# Swapping side chains on a minibinder for a Flavobacterium acetyltransferase

The target was an acetyltransferase (GNAT) domain-containing protein from Flavobacterium.

Target sequence: MNNLSPFPANLHCAPVSATEVIPIRHAVLRQGKPVASCYFQGDDAATTQHWGAFENGLLIGVASVYAVARPDAPDAREYQLRGMAILPEHQGKSIGKELVAALENAVKAKGMERIWCNARTGAVPFYQRLGYGCEGNEFEIPEVGPHWRMVKTL

Starting binder sequence: QKLTKAEQRMMFGNDPKSIEYLRILVKLINAGWTDEQIEKYFVEKHGLTPFQVKALKETLEANNRNQ

Predicted structure:
Amino acid sequence: MNNLSPFPANLHCAPVSATEVIPIRHAVLRQGKPVASCYFQGDDAATTQHWGAFENGLLIGVASVYAVARPDAPDAREYQLRGMAILPEHQGKSIGKELVAALENAVKAKGMERIWCNARTGAVPFYQRLGYGCEGNEFEIPEVGPHWRMVKTL
Amino acid sequence: QKLTKAEQRMMFGNDPKSIEYLRILVKLINAGWTDEQIEKYFVEKHGLTPFQVKALKETLEANNRNQ
């Protein structure tokens, strides 16, 4: 390949607005569903952070973190990760890894001790490679499928 | 009594106002409004039917379950 620049595509992770995550969530997580299905409770809370991955200036992935403790540990200093979505043509490029690292650093900088998520069972290996561990047992989310609670100490 | 995914799609489609309604719903819930106060607000202020208000609530609940 003849390329005047030998450098790889520029990948950058940065905060994004609650509005900016909606199209990516729709395309990846809610395909074929109403746009309203892309709005999560807590998206407008002051403590919530939305993060984006940009490839050469184009938003290609998003994830969100919420000041929400696990139900059985309501006083814990932790954030919940939701809405992890990478556009299909950009999957398999370690973009998810970079995005999760960026949001973890930001959550840690706020003095939080943990991040947790309810991961679809098929996504468990992705989070395990990032240092998350399964907690409890696999459970069913109605109409969505099997999940594991996953937790990482920051 | 829950709406199916197809029924939800039929109710709101890709109308951008649907997210605006969900944002309002969350604000009213956080302000401690009762279900009756919320329904009256949407019916009188935004012209929704009681069925549409129920659909908003069910959509929010479904969105919160689906990670």

Every structure and binding outcome here came from computation, and nothing was measured in the lab.

## 1. L22W

The first design put tryptophan in place of L22, a leucine on the binder's second helix that rested against the target's A36 and Y39. L22W was expected to weaken the complex greatly compared with the starting binder, which remained the baseline. The variant could not be placed reliably on the target. Tryptophan is hydrophobic too, but its double ring probably needed more room than this spot offered.

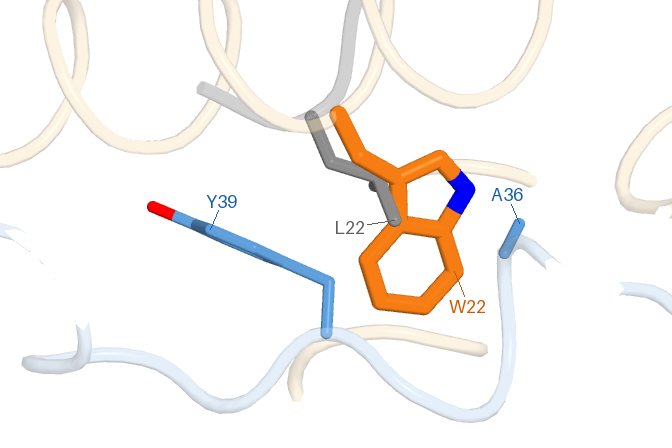
L22W laid onto the baseline pose, with the old side chain in gray, the new one in orange and target residues A36 and Y39 in blue. Dashes in these pictures mark polar contacts in a single prediction; the text counts only contacts that most of the models share.

## 2. N64G

On the binder's fourth helix, N64 hydrogen-bonded to both the backbone and the side chain of target Q41. Swapping it for glycine strongly disfavored predicted binding, and no dependable pose emerged. Glycine has no side chain to make those bonds and also tends to loosen helices, so either effect could have contributed.

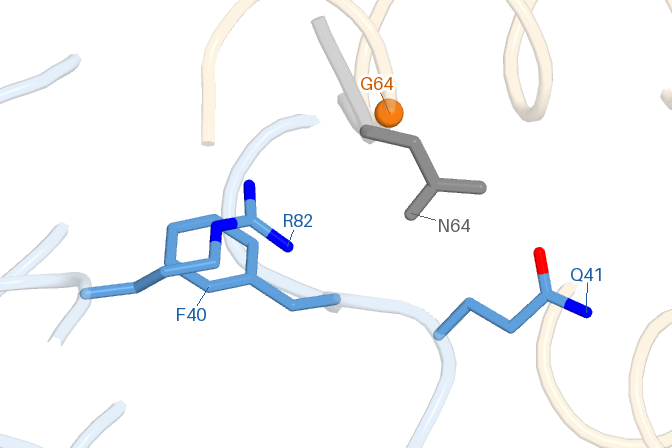
N64G laid onto the baseline pose, near target F40, Q41 and R82.

## 3. R23G+Q67T

Binder R23 lay against target Y39 and formed a salt bridge with D44. Q67, the binder's last residue, hydrogen-bonded to target Q80 and G83 and touched N118. The R23G+Q67T change sharply decreased predicted affinity, leaving the binder's position uncertain. Removing a salt bridge was a plausible cost, but it could not be separated from the effect of shortening the terminal side chain.

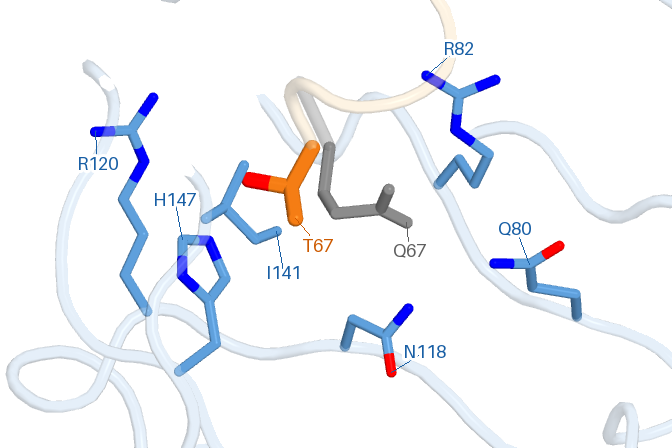
Q67T among target Q80, R82, N118, R120, I141 and H147.

## 4. I19L+R23F

Binder I19 sat on a hydrophobic patch made of target I22, V35 and Y39, one helical turn from R23 and its salt bridge. The I19L+R23F variant was predicted to bind far less tightly than the baseline, and gave no trustworthy contacts to inspect. Phenylalanine cannot pair with the charge of target D44, and leucine branches differently from isoleucine. Either swap might have been responsible.

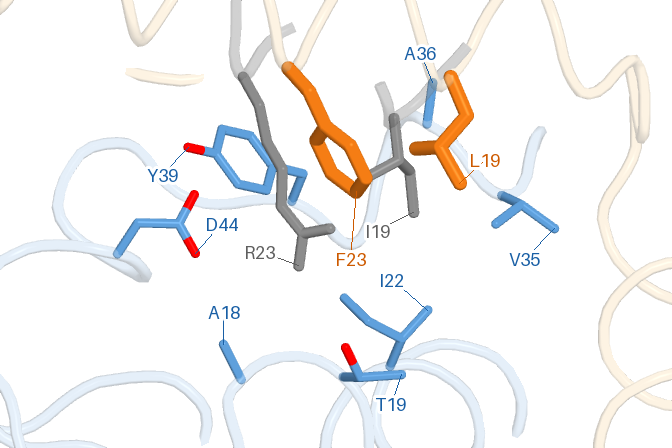
I19L+R23F laid onto the baseline pose, with target residues including I22, V35, Y39 and D44.

## 5. L22H+R23L

This design changed adjacent binder residues that shared target Y39, with L22 also reaching A36 and R23 reaching D44. With L22H+R23L, modelled binding was much poorer, and the binder found no convincing placement. The pair put a polar ring on a hydrophobic contact and a hydrocarbon beside an acid. Both looked like chemical mismatches, though neither was tested alone.

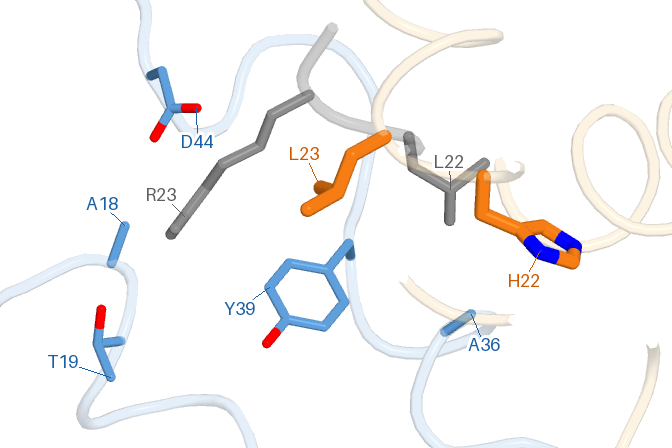
L22H+R23L beside target A18, T19, A36, Y39 and D44.

## 6. Q67N

Q67N removed one methylene from the binder's terminal glutamine, which had contacted target Q80, G83 and N118. The swap was expected to weaken the complex. Asparagine hydrogen-bonded to the backbone of target N118, but the bonds to Q80 and G83 were gone. Since the amide group was the same, the difference probably came down to reach.

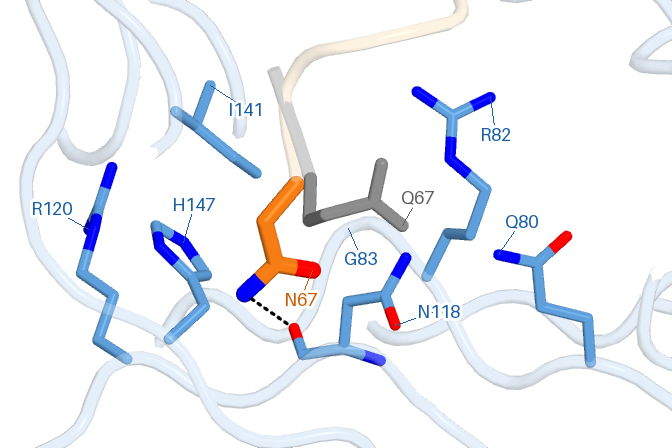
Q67N with nearby target residues, including Q80, G83 and N118.

## 7. Q67R

Next, the same glutamine, with its bonds to target Q80 and G83, became a longer, positively charged arginine. Q67R disfavored binding in the prediction. The new residue lay against target R120 and bonded through its backbone to target R30, while binder N66 lost its own backbone bond to R30. Repulsion from R120 was a likely cost, as was giving up glutamine's hydrogen bonds.

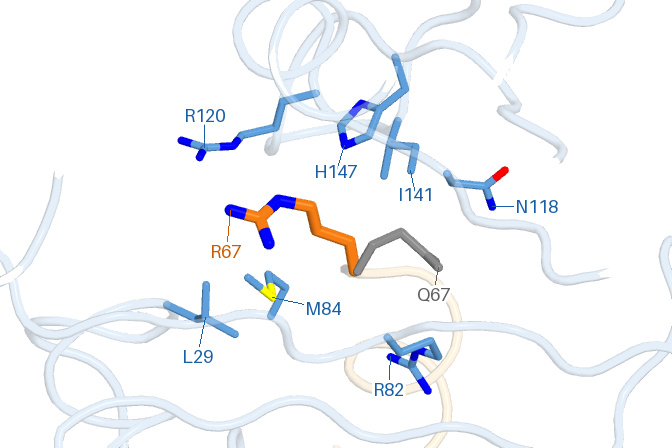
Q67R with nearby target residues, including R82, N118 and R120.

## 8. Q8N+L22R

Q8, on the binder's first helix, only grazed target P34, whereas L22 sat against target A36 and Y39. The Q8N+L22R change greatly decreased computed affinity, and no reliable complex was found. Suspicion fell on placing a charge at a hydrophobic contact, although a contribution from Q8N could not be excluded.

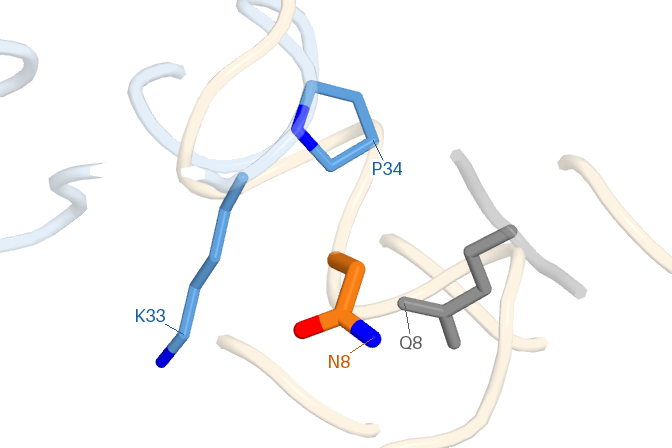
Q8N laid onto the baseline pose, next to target K33 and P34.

## 9. K5L+N30D

Binder K5, on the first helix, had no consistent contact with the target, and N30, on the second, just brushed target Q41. The K5L+N30D variant was predicted to bind more tightly than the baseline, and both swaps were carried forward as the new baseline.

L5 still had no regular partner on the target, and D30 remained at the fringe of Q41, so the contacts did not explain the gain. Both swaps made the binder's net charge less positive, which might have suited a site rich in arginine, but neither could be credited individually.

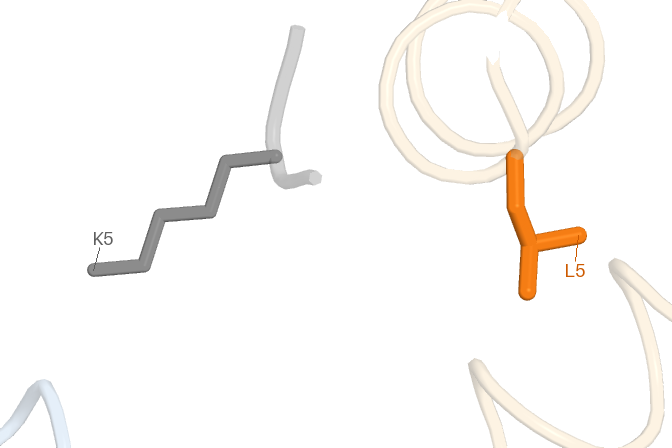
K5L with the old binder laid onto the new pose, and no target residue near enough to draw.

## 10. L60W+R65A

On the binder's fourth helix, L60 nestled against target Y39 and Q41, while R65 made glancing contact with target I141. With L60W+R65A, binding was expected to be far poorer. The pose was too uncertain to interpret. Tryptophan may have crowded the surface around Y39, as suspected at binder position 22, but the loss of arginine could also have mattered.

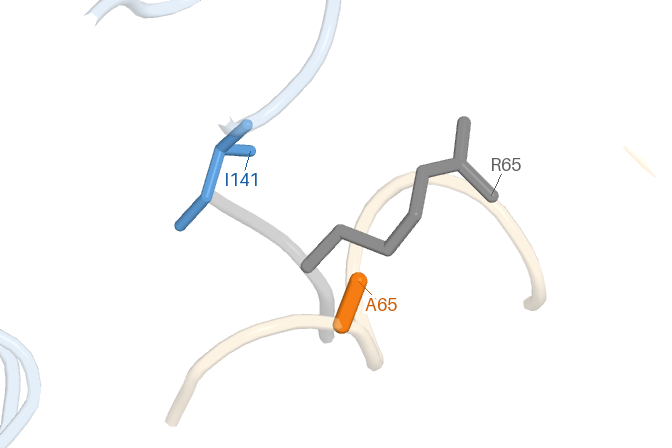
R65A laid onto the baseline pose, near target I141.

## 11. V26A

V26A trimmed a valine on the binder's second helix that leaned on target Q41. The swap was expected to weaken the complex substantially.

Alanine touched target Y39 instead, and other contacts shifted. Binder I19 picked up target A36, and binder D30 hydrogen-bonded to Q41. Binder N64 traded its bond with the Q41 side chain for simple packing, and N66 lost a bond to target R30. Valine's bulk may have held the interface in register, and the added contacts apparently did not compensate.

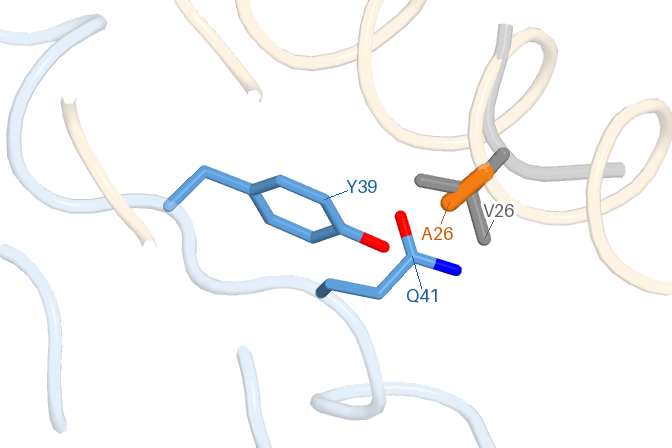
V26A beside target Y39 and Q41.

## 12. G13L

G13, on the binder's first helix, met target A36 through a hydrogen bond between their backbones. Swapping in leucine favored predicted binding, and G13L joined K5L+N30D in the baseline.

Leucine kept the backbone bond and settled against target P34 and A36, although binder N66 lost a hydrogen bond to target R30. The likely benefit was covering a small nonpolar surface that glycine had left open.

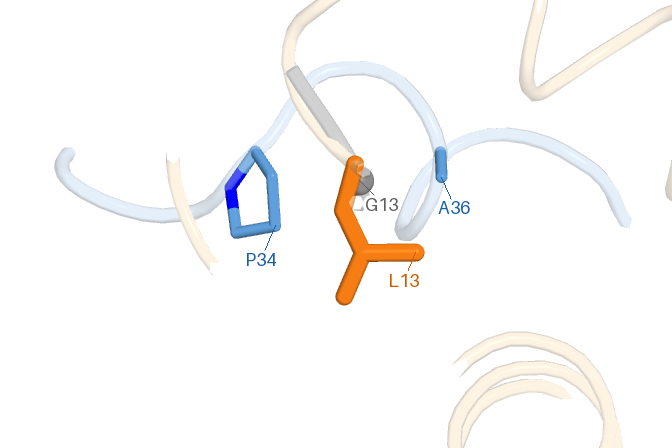
G13L beside target P34 and A36.

## 13. L22E

This design returned to binder L22 and its contact with target A36 and Y39, this time with glutamate. The L22E change steeply decreased predicted affinity, and the binder had no well-defined place on the target. Burying a carboxylate without a positive partner is costly, which probably made it a poor substitute for leucine.

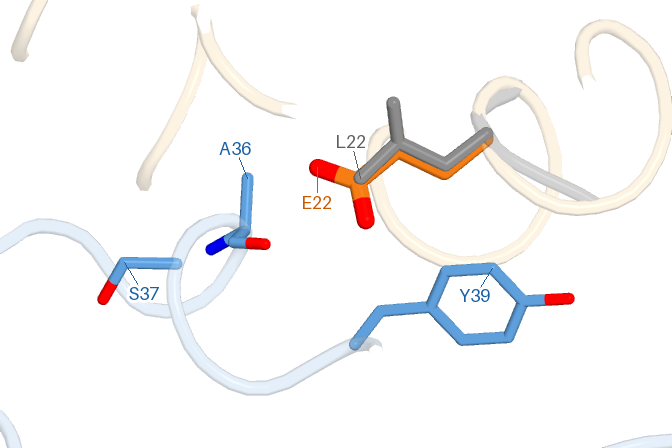
L22E laid onto the baseline pose, near target A36, S37 and Y39.

## 14. L13I

Binder L13 covered target P34 and A36 and kept a backbone bond to A36. The L13I variant was predicted to bind much less tightly than the baseline.

Isoleucine retained only the P34 contact. Binder N14 also lost its bond to the backbone of target V35, and T59 came away from target A36, although N64 gained a backbone bond to target R82. Isoleucine branches closer to the main chain than leucine, which may have pushed the two backbones apart.

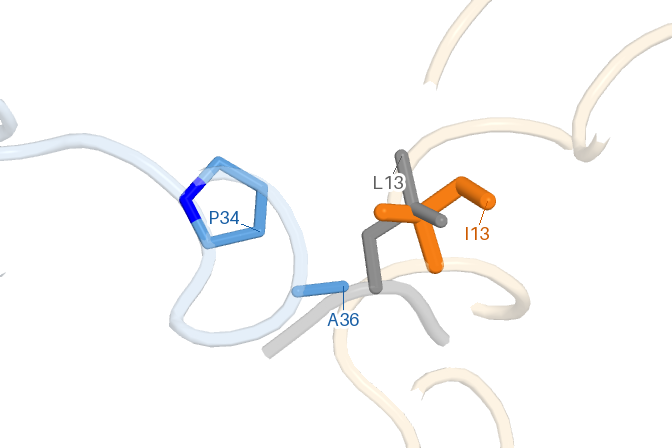
L13I beside target P34 and A36.

## 15. N63V

Binder N63 hydrogen-bonded to the backbones of target A36 and Y39, touched S37, and bonded through its own backbone to target R82. With N63V, computed binding was much poorer.

Valine kept the S37 and R82 contacts and added target F40, while binder T59 gained S37. However, the bonds to A36 and Y39 vanished, along with binder N64's bond to the backbone of target Q41. Extra packing seemed unable to replace an amide that satisfied the target's polar backbone.

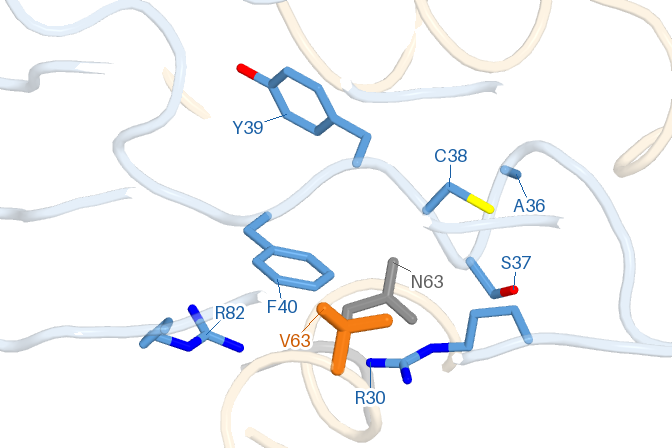
N63V among target residues including A36, S37, Y39, F40 and R82.

## 16. L13F

L13F put an aromatic ring where the binder's leucine covered target P34 and A36. The swap was expected to weaken the complex, though less than L13I had. Phenylalanine preserved those contacts and the backbone bond, but binder T59 lost touch with A36. The larger ring may have nudged the neighboring packing out of place.

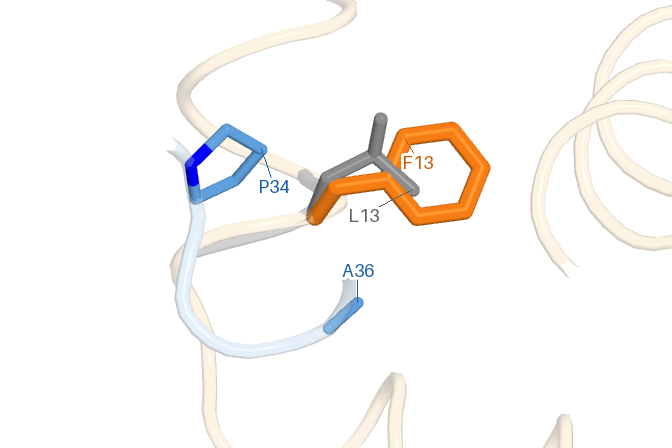
L13F beside target P34 and A36.

## The resulting binder

The best design overall was K5L+G13L+N30D. It was predicted to bind far better than the starting binder, and its interface was modelled with confidence.

Final binder sequence: QKLTLAEQRMMFLNDPKSIEYLRILVKLIDAGWTDEQIEKYFVEKHGLTPFQVKALKETLEANNRNQ

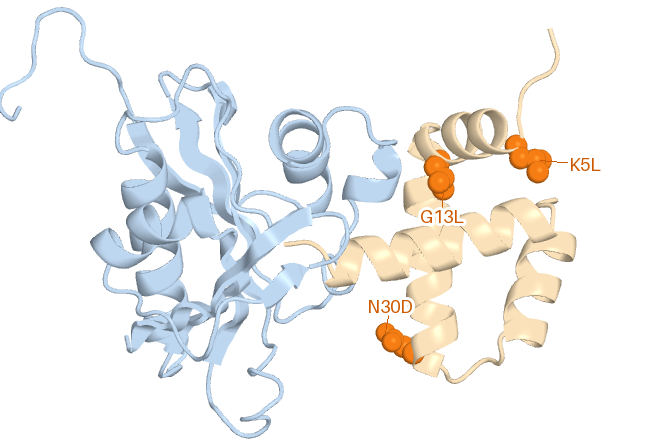
The whole final complex, with the target in pale blue, the binder in pale orange and side chains that differ from the start as orange spheres.

## What this target wants from a binder

The predictions favored medium-sized hydrophobic side chains along the target stretch from P34 to Q41. Leucine did best at binder position 13, adding packing while preserving the backbone bond to target A36. Position 22 preferred leucine to bulky tryptophan or charged glutamate, and position 26 preferred valine to alanine. Binder M10, I19, T59 and L60 completed this surface, though none was changed alone.

Polar contacts were best served by amides. Binder N63 and N64 bonded to the target's backbone, as did the untested N14. Glutamine at position 67 beat asparagine and arginine, although in the final model it held only a backbone bond to target R30. Binder R23 supplied a salt bridge to target D44, and every design lacking it fared badly, always with a second swap present.

For predicted binding, the things to avoid were charge or excess bulk on the hydrophobic contacts, branching next to the backbone at position 13, a positive side chain beside target R120, and the loss of the amides that gripped the target's backbone.